# Designing a minibinder for QueE

A loop arginine, offering both a positive charge and a long aliphatic stalk, marks this site on 7-carboxy-7-deazaguanine synthase (QueE) from *Hyperthermus butylicus*. A helical minibinder of 95 residues lies across it and the surrounding loops.

Target sequence: MSRSARRKTSALNTVLRVVEVFASIQGEGPFTGTYSVFVRLAGCNLRCPFCDTRYAWSLEAGKPLGVEELVEEIARYEPSLVVITGGEPLLQRHPLNSLVEGLESLGLRVQLETNGILPAPARDEQLWRVYHVVSPKDVPVRVPGAKLHPSWVDYARATGRAWFKFLVANEQHVREVAEYVAKLGIPRSRVYIMPLTPEKLDMKELLELHSRIASLAVKWRLNFSPRLHLLVQLP

Starting binder: SDEFKKRFEEVVSKMLELFRRYMKTGDEKYLEEALRLAEEAVRLARESGDPFLITQALHMLNIALSLWYLKTGDPEYLEEADRVLEEAWKIVEEH

The predicted pose of the binder on its target:
């Protein structure tokens, strides 16, 4: 079977700074458990003290890769989902739209992870059509400068393709999240609370934290996100 | 003062729209104006003395500088982008 006869081959000259590409399971949010290829882009506009991917903070951490070559590499994994993460992927928004175009031309499903400081996609962007998990860092964890752009709420309402995921350590944090999402008009069905994991938890502590936060999700009628990849010791 | 806060909010709102237009079109005129506004936002925030406004402005300047680095490859933009985030972190540690 010839791919050239059935599929447009894109000769994109656009380059992304990429830290790593790897296969694993999506461990967080609405697509938890999905066989995924992760594309970690370099560069972040935040320095969160709890970040577990600090090695991706600098744009110099990424190697330049052509979008066409990256699409071909991703496709060889035959993923059920392509997860674009980082750093903050929207710092590389222009070539990211080209990557999304290439992946969608192959029928691959895409999810973006973002801290939501840069605006949501416009209707004429390729990113408009992908799924987004938005992790605001201004509540409850209060990272300075981490204000969620209001367009993400409008985007979620208009498209149904965005969810909001919050790191929480205790019930006070959950209360703050509940007040925040109510003020912004984000329905509970689009809200996930996820355990804020310290750097060095053993498995027992990790499970206890998961149990505690899951119980709070039930109590507050919010969705629970595990960190499943940590529980099953995958990357 | 309240006047600084109002002006600051107007500058930040305009800067975010310029980021959006730059990211959509690649036209550097939007990025040039966004960088100018980011520098103005930092100046206004410092005049206010409000550490939350200062850190917000520094994060916005970081975005503009990061986009310039990605466009030009000029390491001076990357170095300054990293430096302004280090400054923002020091302010957080102080309060």
């Amino acid at each position: 079977m010839s791919r050239s006869a059935r599929r447009k081959t894109s000769a994109l000259n656009t380059v992304l700074r990429v830290v790593e590409v790897f296969a694993s399971i999506q461990g967080e949010g609405p697509f938890t458990g999905t066989y995924s290829v992760f594309v970690r882009l370099a560069g972040c506009n935040l320095r969160c003290p709890f970040c577990d991917t600090r090695y991706a903070w600098s744009l110099e951490a990424g190697k330049p890769l052509g979008v066409e070559e990256l699409v071909e590499e991703i496709a060889r994994y035959e993923p059920s989902l392509v997860v674009i993460t980082g750093g903050e992927p929207l710092l590389q928004r222009h070539p990211l739209n080209s990557l999304v175009e290439g992946l969608e031309s192959l029928g691959l499903r895409v999810q973006l992870e973002t801290n939501g400081i840069l605006p949501a996609p416009a209707r004429d962007e390729q990113l408009w059509r992908v799924y987004h998990v938005v992790s605001p860092k201004d509540v409850p964890v209060r990272v300075p400068g981490a204000k969620l752009h209001p367009s993400w709420v409008d985007y979620a309402r208009a498209t149904g393709r965005a969810w909001f995921k919050f790191l929480v350590a205790n019930e006070q944090h959950v209360r703050e999240v509940a007040e925040y999402v109510a003020k912004l008009g984000i329905p509970r069905s689009r809200v996930y609370i996820m355990p804020l994991t310290p750097e060095k938890l053993d498995m027992k502590e990790l499970l206890e934290l998961h149990s505690r936060i899951a119980s709070l999700a039930v109590k507050w009628r919010l969705n629970f996100s595990p960190r499943l990849h940590l529980l099953v010791q995958l990357p | 003062s309240d006047e600084f806060k109002k002006r600051f909010e107007e500058v930040v709102s305009k800067m975010l729209e310029l980021f959006r237009r730059y990211m959509k079109t690649g036209d550097e005129k939007y990025l040039e104006e966004a960088l100018r506004l980011a520098e103005e936002a930092v100046r206004l925030a410092r005049e206010s003395g409000d550490p939350f406004l200062i850190t917000q402005a520094l994060h916005m300047l970081n975005i503009a500088l990061s986009l310039w680095y990605l466009k030009t490859g000029d390491p001076e933009y990357l170095e300054e982008a990293d430096r302004v985030l280090e400054e923002a972190w020091k302010i957080v540690e102080e309060h």

All structures and outcomes here are computed rather than measured, with each effect judged by comparing predicted interfaces. Every candidate is built on the running best and compared with it.

## Val92→Tyr

Swapping Val92 for tyrosine in binder helix 4 leaves predicted affinity about the same. Valine touches target Pro144, while tyrosine also hydrogen-bonds to that proline's backbone and reaches Arg47. Other contacts come and go, and the starting design stays.

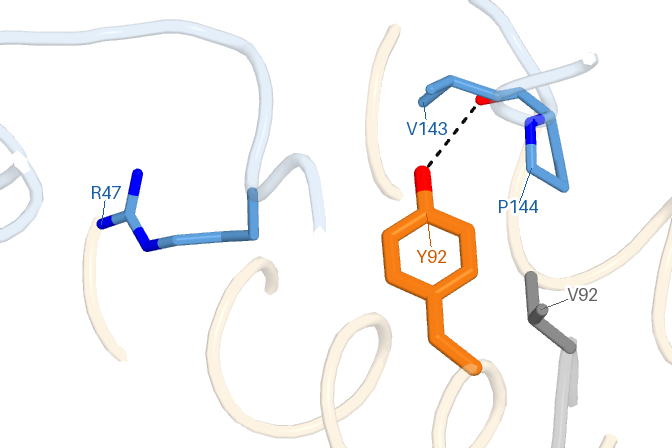
Val92→Tyr, with the old side chain in gray, the new one in orange, and target Arg47, Val143 and Pro144 in blue. Throughout, dashed lines are the polar contacts of just the one model drawn; only those that persist from model to model count as bonds in the text.

## Leu70→Ser

With Leu70→Ser in helix 3, the modelled interface deteriorates. Leucine rests against target Leu59 and Gln92, whereas the serine candidate cannot be placed reliably. Losing nonpolar cover is the likely cost, and leucine is retained.

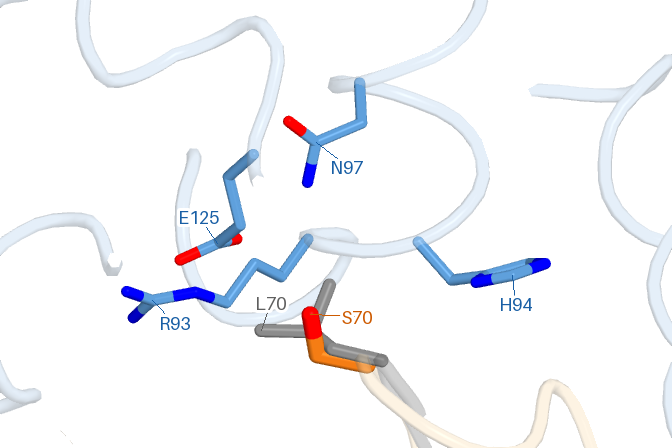
Leu70→Ser, with the old binder laid onto the new pose, near target Arg93, His94, Asn97 and Glu125.

## Val92→Trp

The Val92→Trp candidate is predicted to bind better and becomes the running best. Tryptophan keeps the contact with target Pro144, reaches Pro49 and hydrogen-bonds to the Arg142 backbone. Since tyrosine brings no gain, the indole's particular shape may matter more than aromatic character alone.

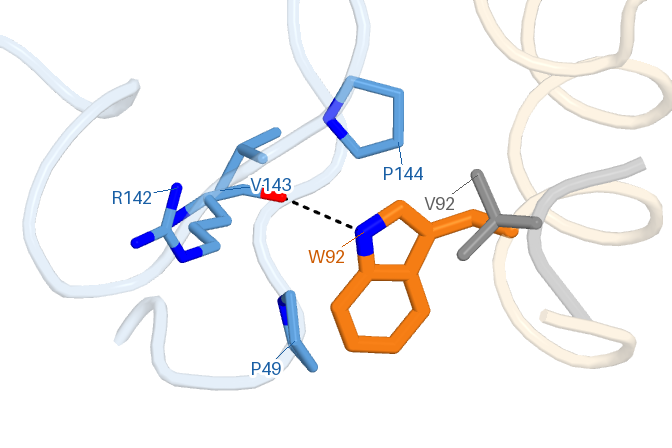
Val92→Trp beside target Pro49, Arg142, Val143 and Pro144.

## Leu16→Trp + Met23→Gln

Together in helix 1, Leu16→Trp + Met23→Gln come out level in the prediction and are not kept. Position 16 extends its reach from target His149 to Ile117, Leu118 and Pro119. Methionine lies against target Arg93 and Leu118; glutamine leaves Leu118 and hydrogen-bonds to Arg93, Glu125 and, through its own backbone, His94. The swaps may each be neutral, or they may cancel.

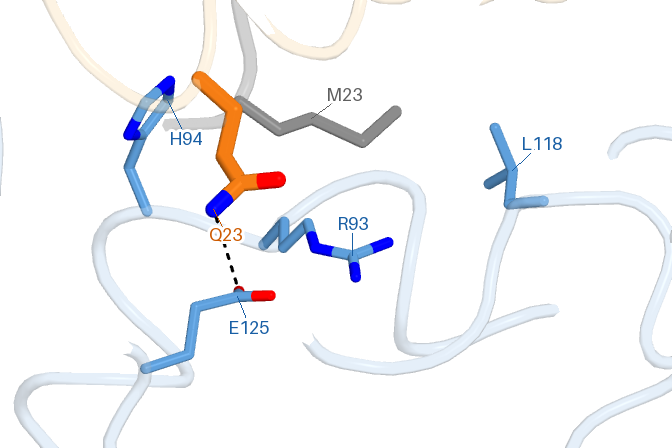
Met23→Gln among target Arg93, His94, Leu118 and Glu125.

## Phe52→Ser + Gln56→Asn

The helix 3 pair Phe52→Ser + Gln56→Asn is predicted to be tolerated, without benefit. Serine gives up phenylalanine's contact with target Pro144, and the shorter amide at 56 only grazes Gly145. These contacts seem dispensable, although new ones from helix 1 could be compensating. The running best is unchanged.

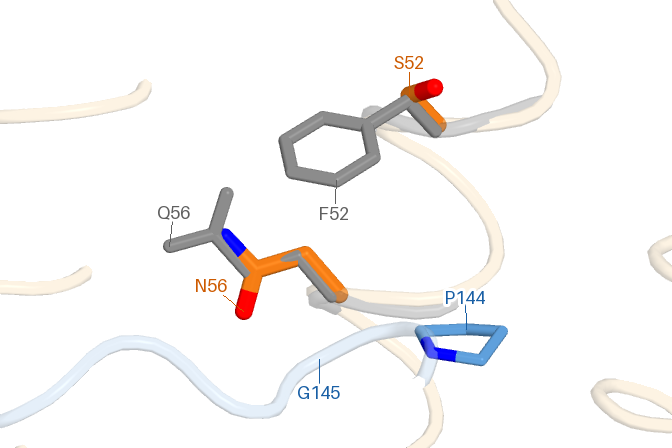
Phe52→Ser + Gln56→Asn opposite target Pro144 and Gly145.

## Phe52→Met + Ile63→Ser

Predicted affinity is far lower with Phe52→Met + Ile63→Ser, and both swaps are dropped. Beforehand, Phe52 touches target Pro144, and Ile63, midway along helix 3, nestles against Asn45, Leu91 and Leu118. Afterwards, no dependable pose emerges. Because the previous candidate tolerates losing Phe52, suspicion falls on removing isoleucine from a hydrophobic patch, though neither swap is tested alone.

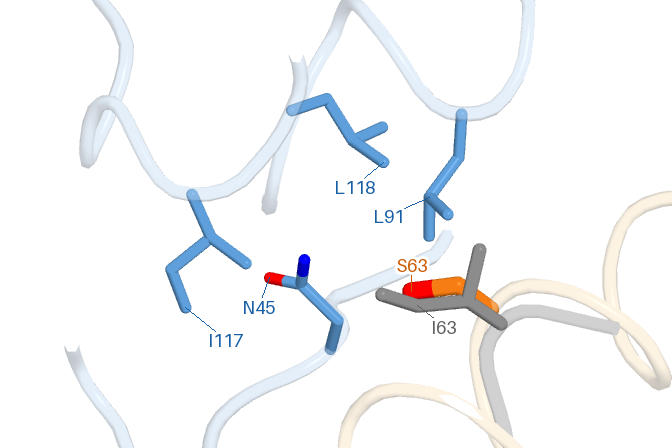
Ile63→Ser with target Asn45, Leu91, Ile117 and Leu118.

## Lys24→Arg + Phe52→Glu

Lys24→Arg + Phe52→Glu comes out slightly ahead in the prediction, and both swaps carry forward. In helix 1, arginine preserves lysine's salt bridge to target Asp124. Glutamate loses the ring's contact with Pro144 and has no steady partner at this stage, while binder Arg20 meets target Pro119. The small gain cannot be assigned to either swap.

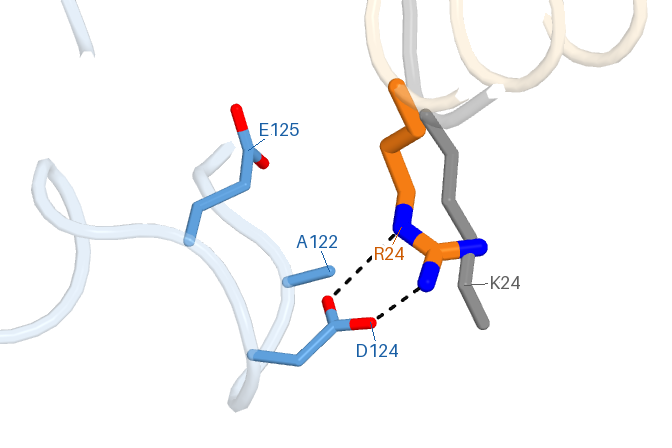
Lys24→Arg near target Ala122, Asp124 and Glu125.

## Met23→Asp

The modelled interface improves greatly with Met23→Asp, giving a new running best. Aspartate stays against target Arg93, releases Leu118 and hydrogen-bonds through its backbone to His94. That bond also appears in earlier neutral candidates, so the contacts alone do not explain the gain. A negative charge near Arg93, which methionine and glutamine both lack, is a plausible contributor.

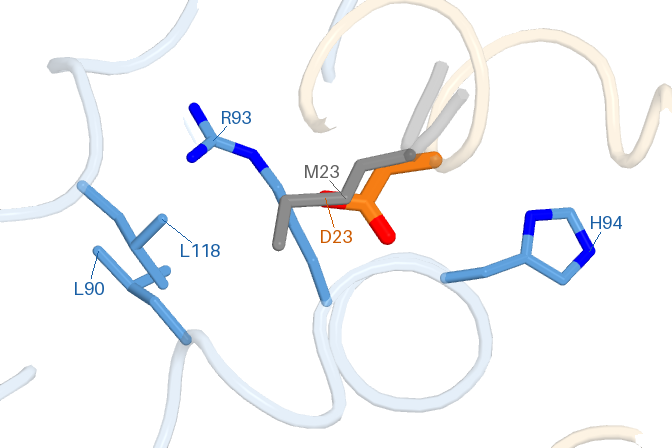
Met23→Asp beside target Leu90, Arg93, His94 and Leu118.

## His59→Phe

His59→Phe, in helix 3, makes little difference to predicted affinity. Histidine touches target Leu46 and Gly145 and hydrogen-bonds to the Pro144 backbone. Phenylalanine cannot form that bond but adds contact with Val143 and Ala146, apparently an even trade. The swap is not adopted.

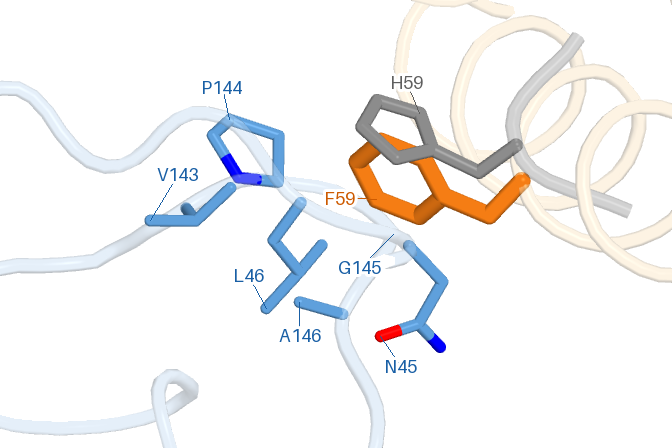
His59→Phe with target Asn45, Leu46 and the stretch from Val143 to Ala146.

## Ser66→Lys

Ser66→Lys in helix 3 is predicted to be damaging, so serine stays. The small residue only brushes target Leu59 and Leu91. Lysine lies against Leu59 and hydrogen-bonds to the Cys44 backbone, but brings its positive charge close to Arg47. Repulsion probably outweighs the new bond, and binder Arg24 also loses its salt bridge to target Asp124.

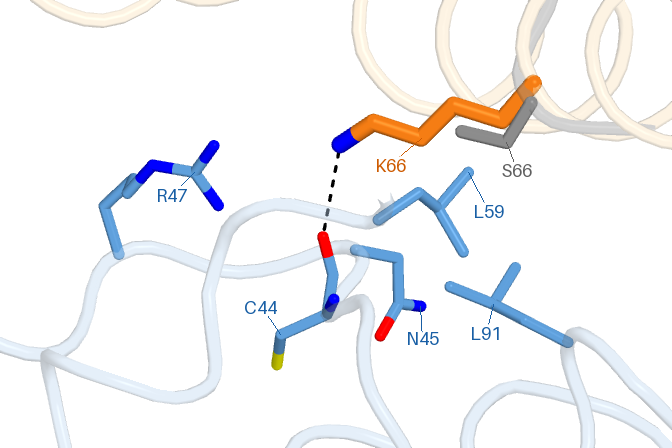
Ser66→Lys among target Cys44, Asn45, Arg47, Leu59 and Leu91.

## His59→Asn

Predicted affinity is higher with His59→Asn, which joins the running best. Asparagine gives up histidine's contacts with target Leu46 and Pro144, keeps Gly145, and hydrogen-bonds to both the backbone and side chain of Asn45. Nearby, binder Thr55 gains a bond to the Gly145 backbone, and binder Asn62 meets Asn45. A compact amide, able to donate and accept hydrogen bonds, seems to suit this spot better than either ring.

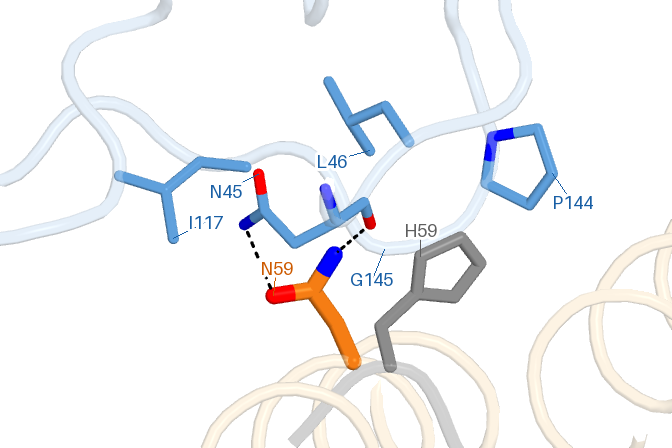
His59→Asn with target Asn45, Leu46, Ile117, Pro144 and Gly145.

## Asn59→Trp

The Asn59→Trp candidate falls far behind in the prediction and is set aside. Tryptophan spreads over target Leu46 and the loop from Val143 to Ala146, but forfeits the bonds to Asn45. Salt bridges from binder Glu9 and Glu52 to target Lys147 and Arg142, respectively, also disappear. Broader packing appears unable to replace these polar pairings.

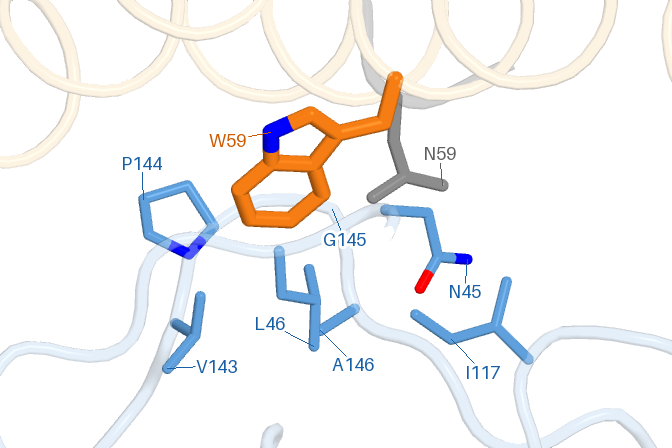
Asn59→Trp beside target Asn45, Leu46, Ile117 and the loop from Val143 to Ala146.

## Trp89→Gln

With Trp89→Gln in helix 4, the design is predicted to bind slightly worse. Tryptophan hydrogen-bonds to the backbone of target Arg47 and lies against Arg47, Pro49 and Pro144; glutamine keeps only the packing against Arg47. Aromatic faces pair well with proline rings, which may explain the modest preference. Tryptophan remains.

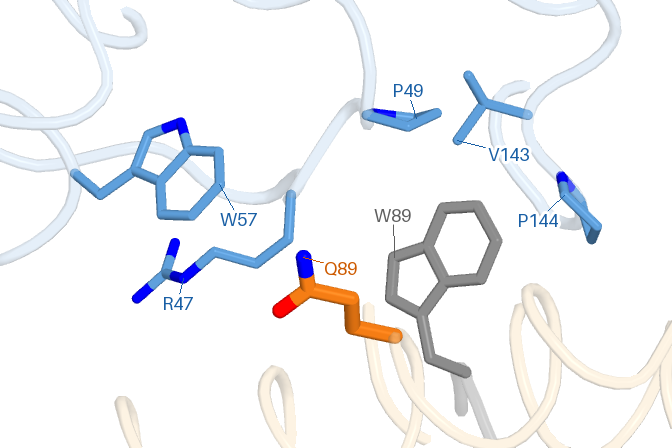
Trp89→Gln near target Arg47, Pro49, Trp57, Val143 and Pro144.

## Arg20→Tyr

The modelled interface holds steady with Arg20→Tyr in helix 1. Arginine scarcely reaches target Ala122, whereas tyrosine rests on it and hydrogen-bonds to Asp124. Losing the salt bridge between binder Glu9 and target Lys147 may offset this. Arginine is kept.

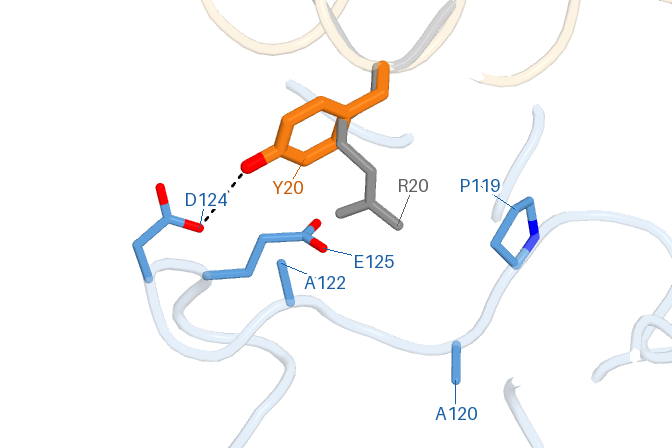
Arg20→Tyr with target Pro119, Ala120, Ala122, Asp124 and Glu125.

## The overall best design

The best design carries Met23→Asp + Lys24→Arg + Phe52→Glu + His59→Asn + Val92→Trp. It has a confidently modelled interface and is predicted to bind far better than the start.

Final binder: SDEFKKRFEEVVSKMLELFRRYDRTGDEKYLEEALRLAEEAVRLARESGDPELITQALNMLNIALSLWYLKTGDPEYLEEADRVLEEAWKIWEEH

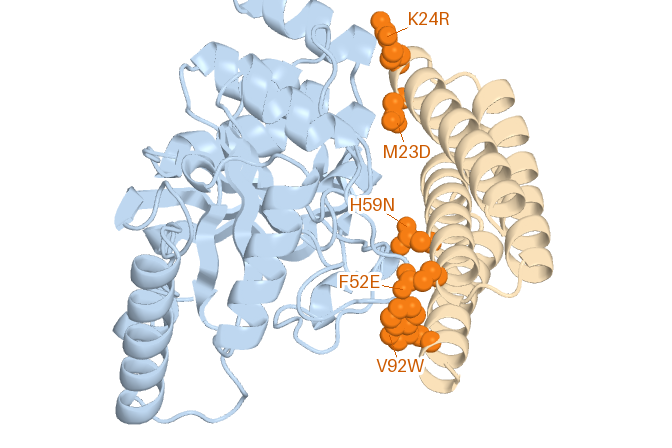
The whole final complex, with the target in pale blue, the binder in pale orange and side chains that differ from the start as orange spheres.

## What this target wants

The predictions favor hydrophobic anchors on helix 3: leucine at 70 against target Leu59 and, on less direct evidence, isoleucine at 63 against Leu91 and Leu118. On helix 4, they favor tryptophan at 92 and, more mildly, at 89, beside the target's loop prolines.

Among polar side chains, they favor aspartate at binder position 23, near target Arg93, and asparagine at 59, paired with target Asn45. Binder Glu9, Arg24, Glu52 and Asp82 form salt bridges with target Lys147, Asp124, Arg142 and Arg47, respectively, though none is tested in isolation.

They disfavor serine in place of the hydrophobic anchors, a positive charge at 66 beside target Arg47, and tryptophan at 59. Extra contacts alone often leave predicted affinity unchanged, so a side chain is best chosen to match the charge, shape and hydrogen-bonding groups it faces.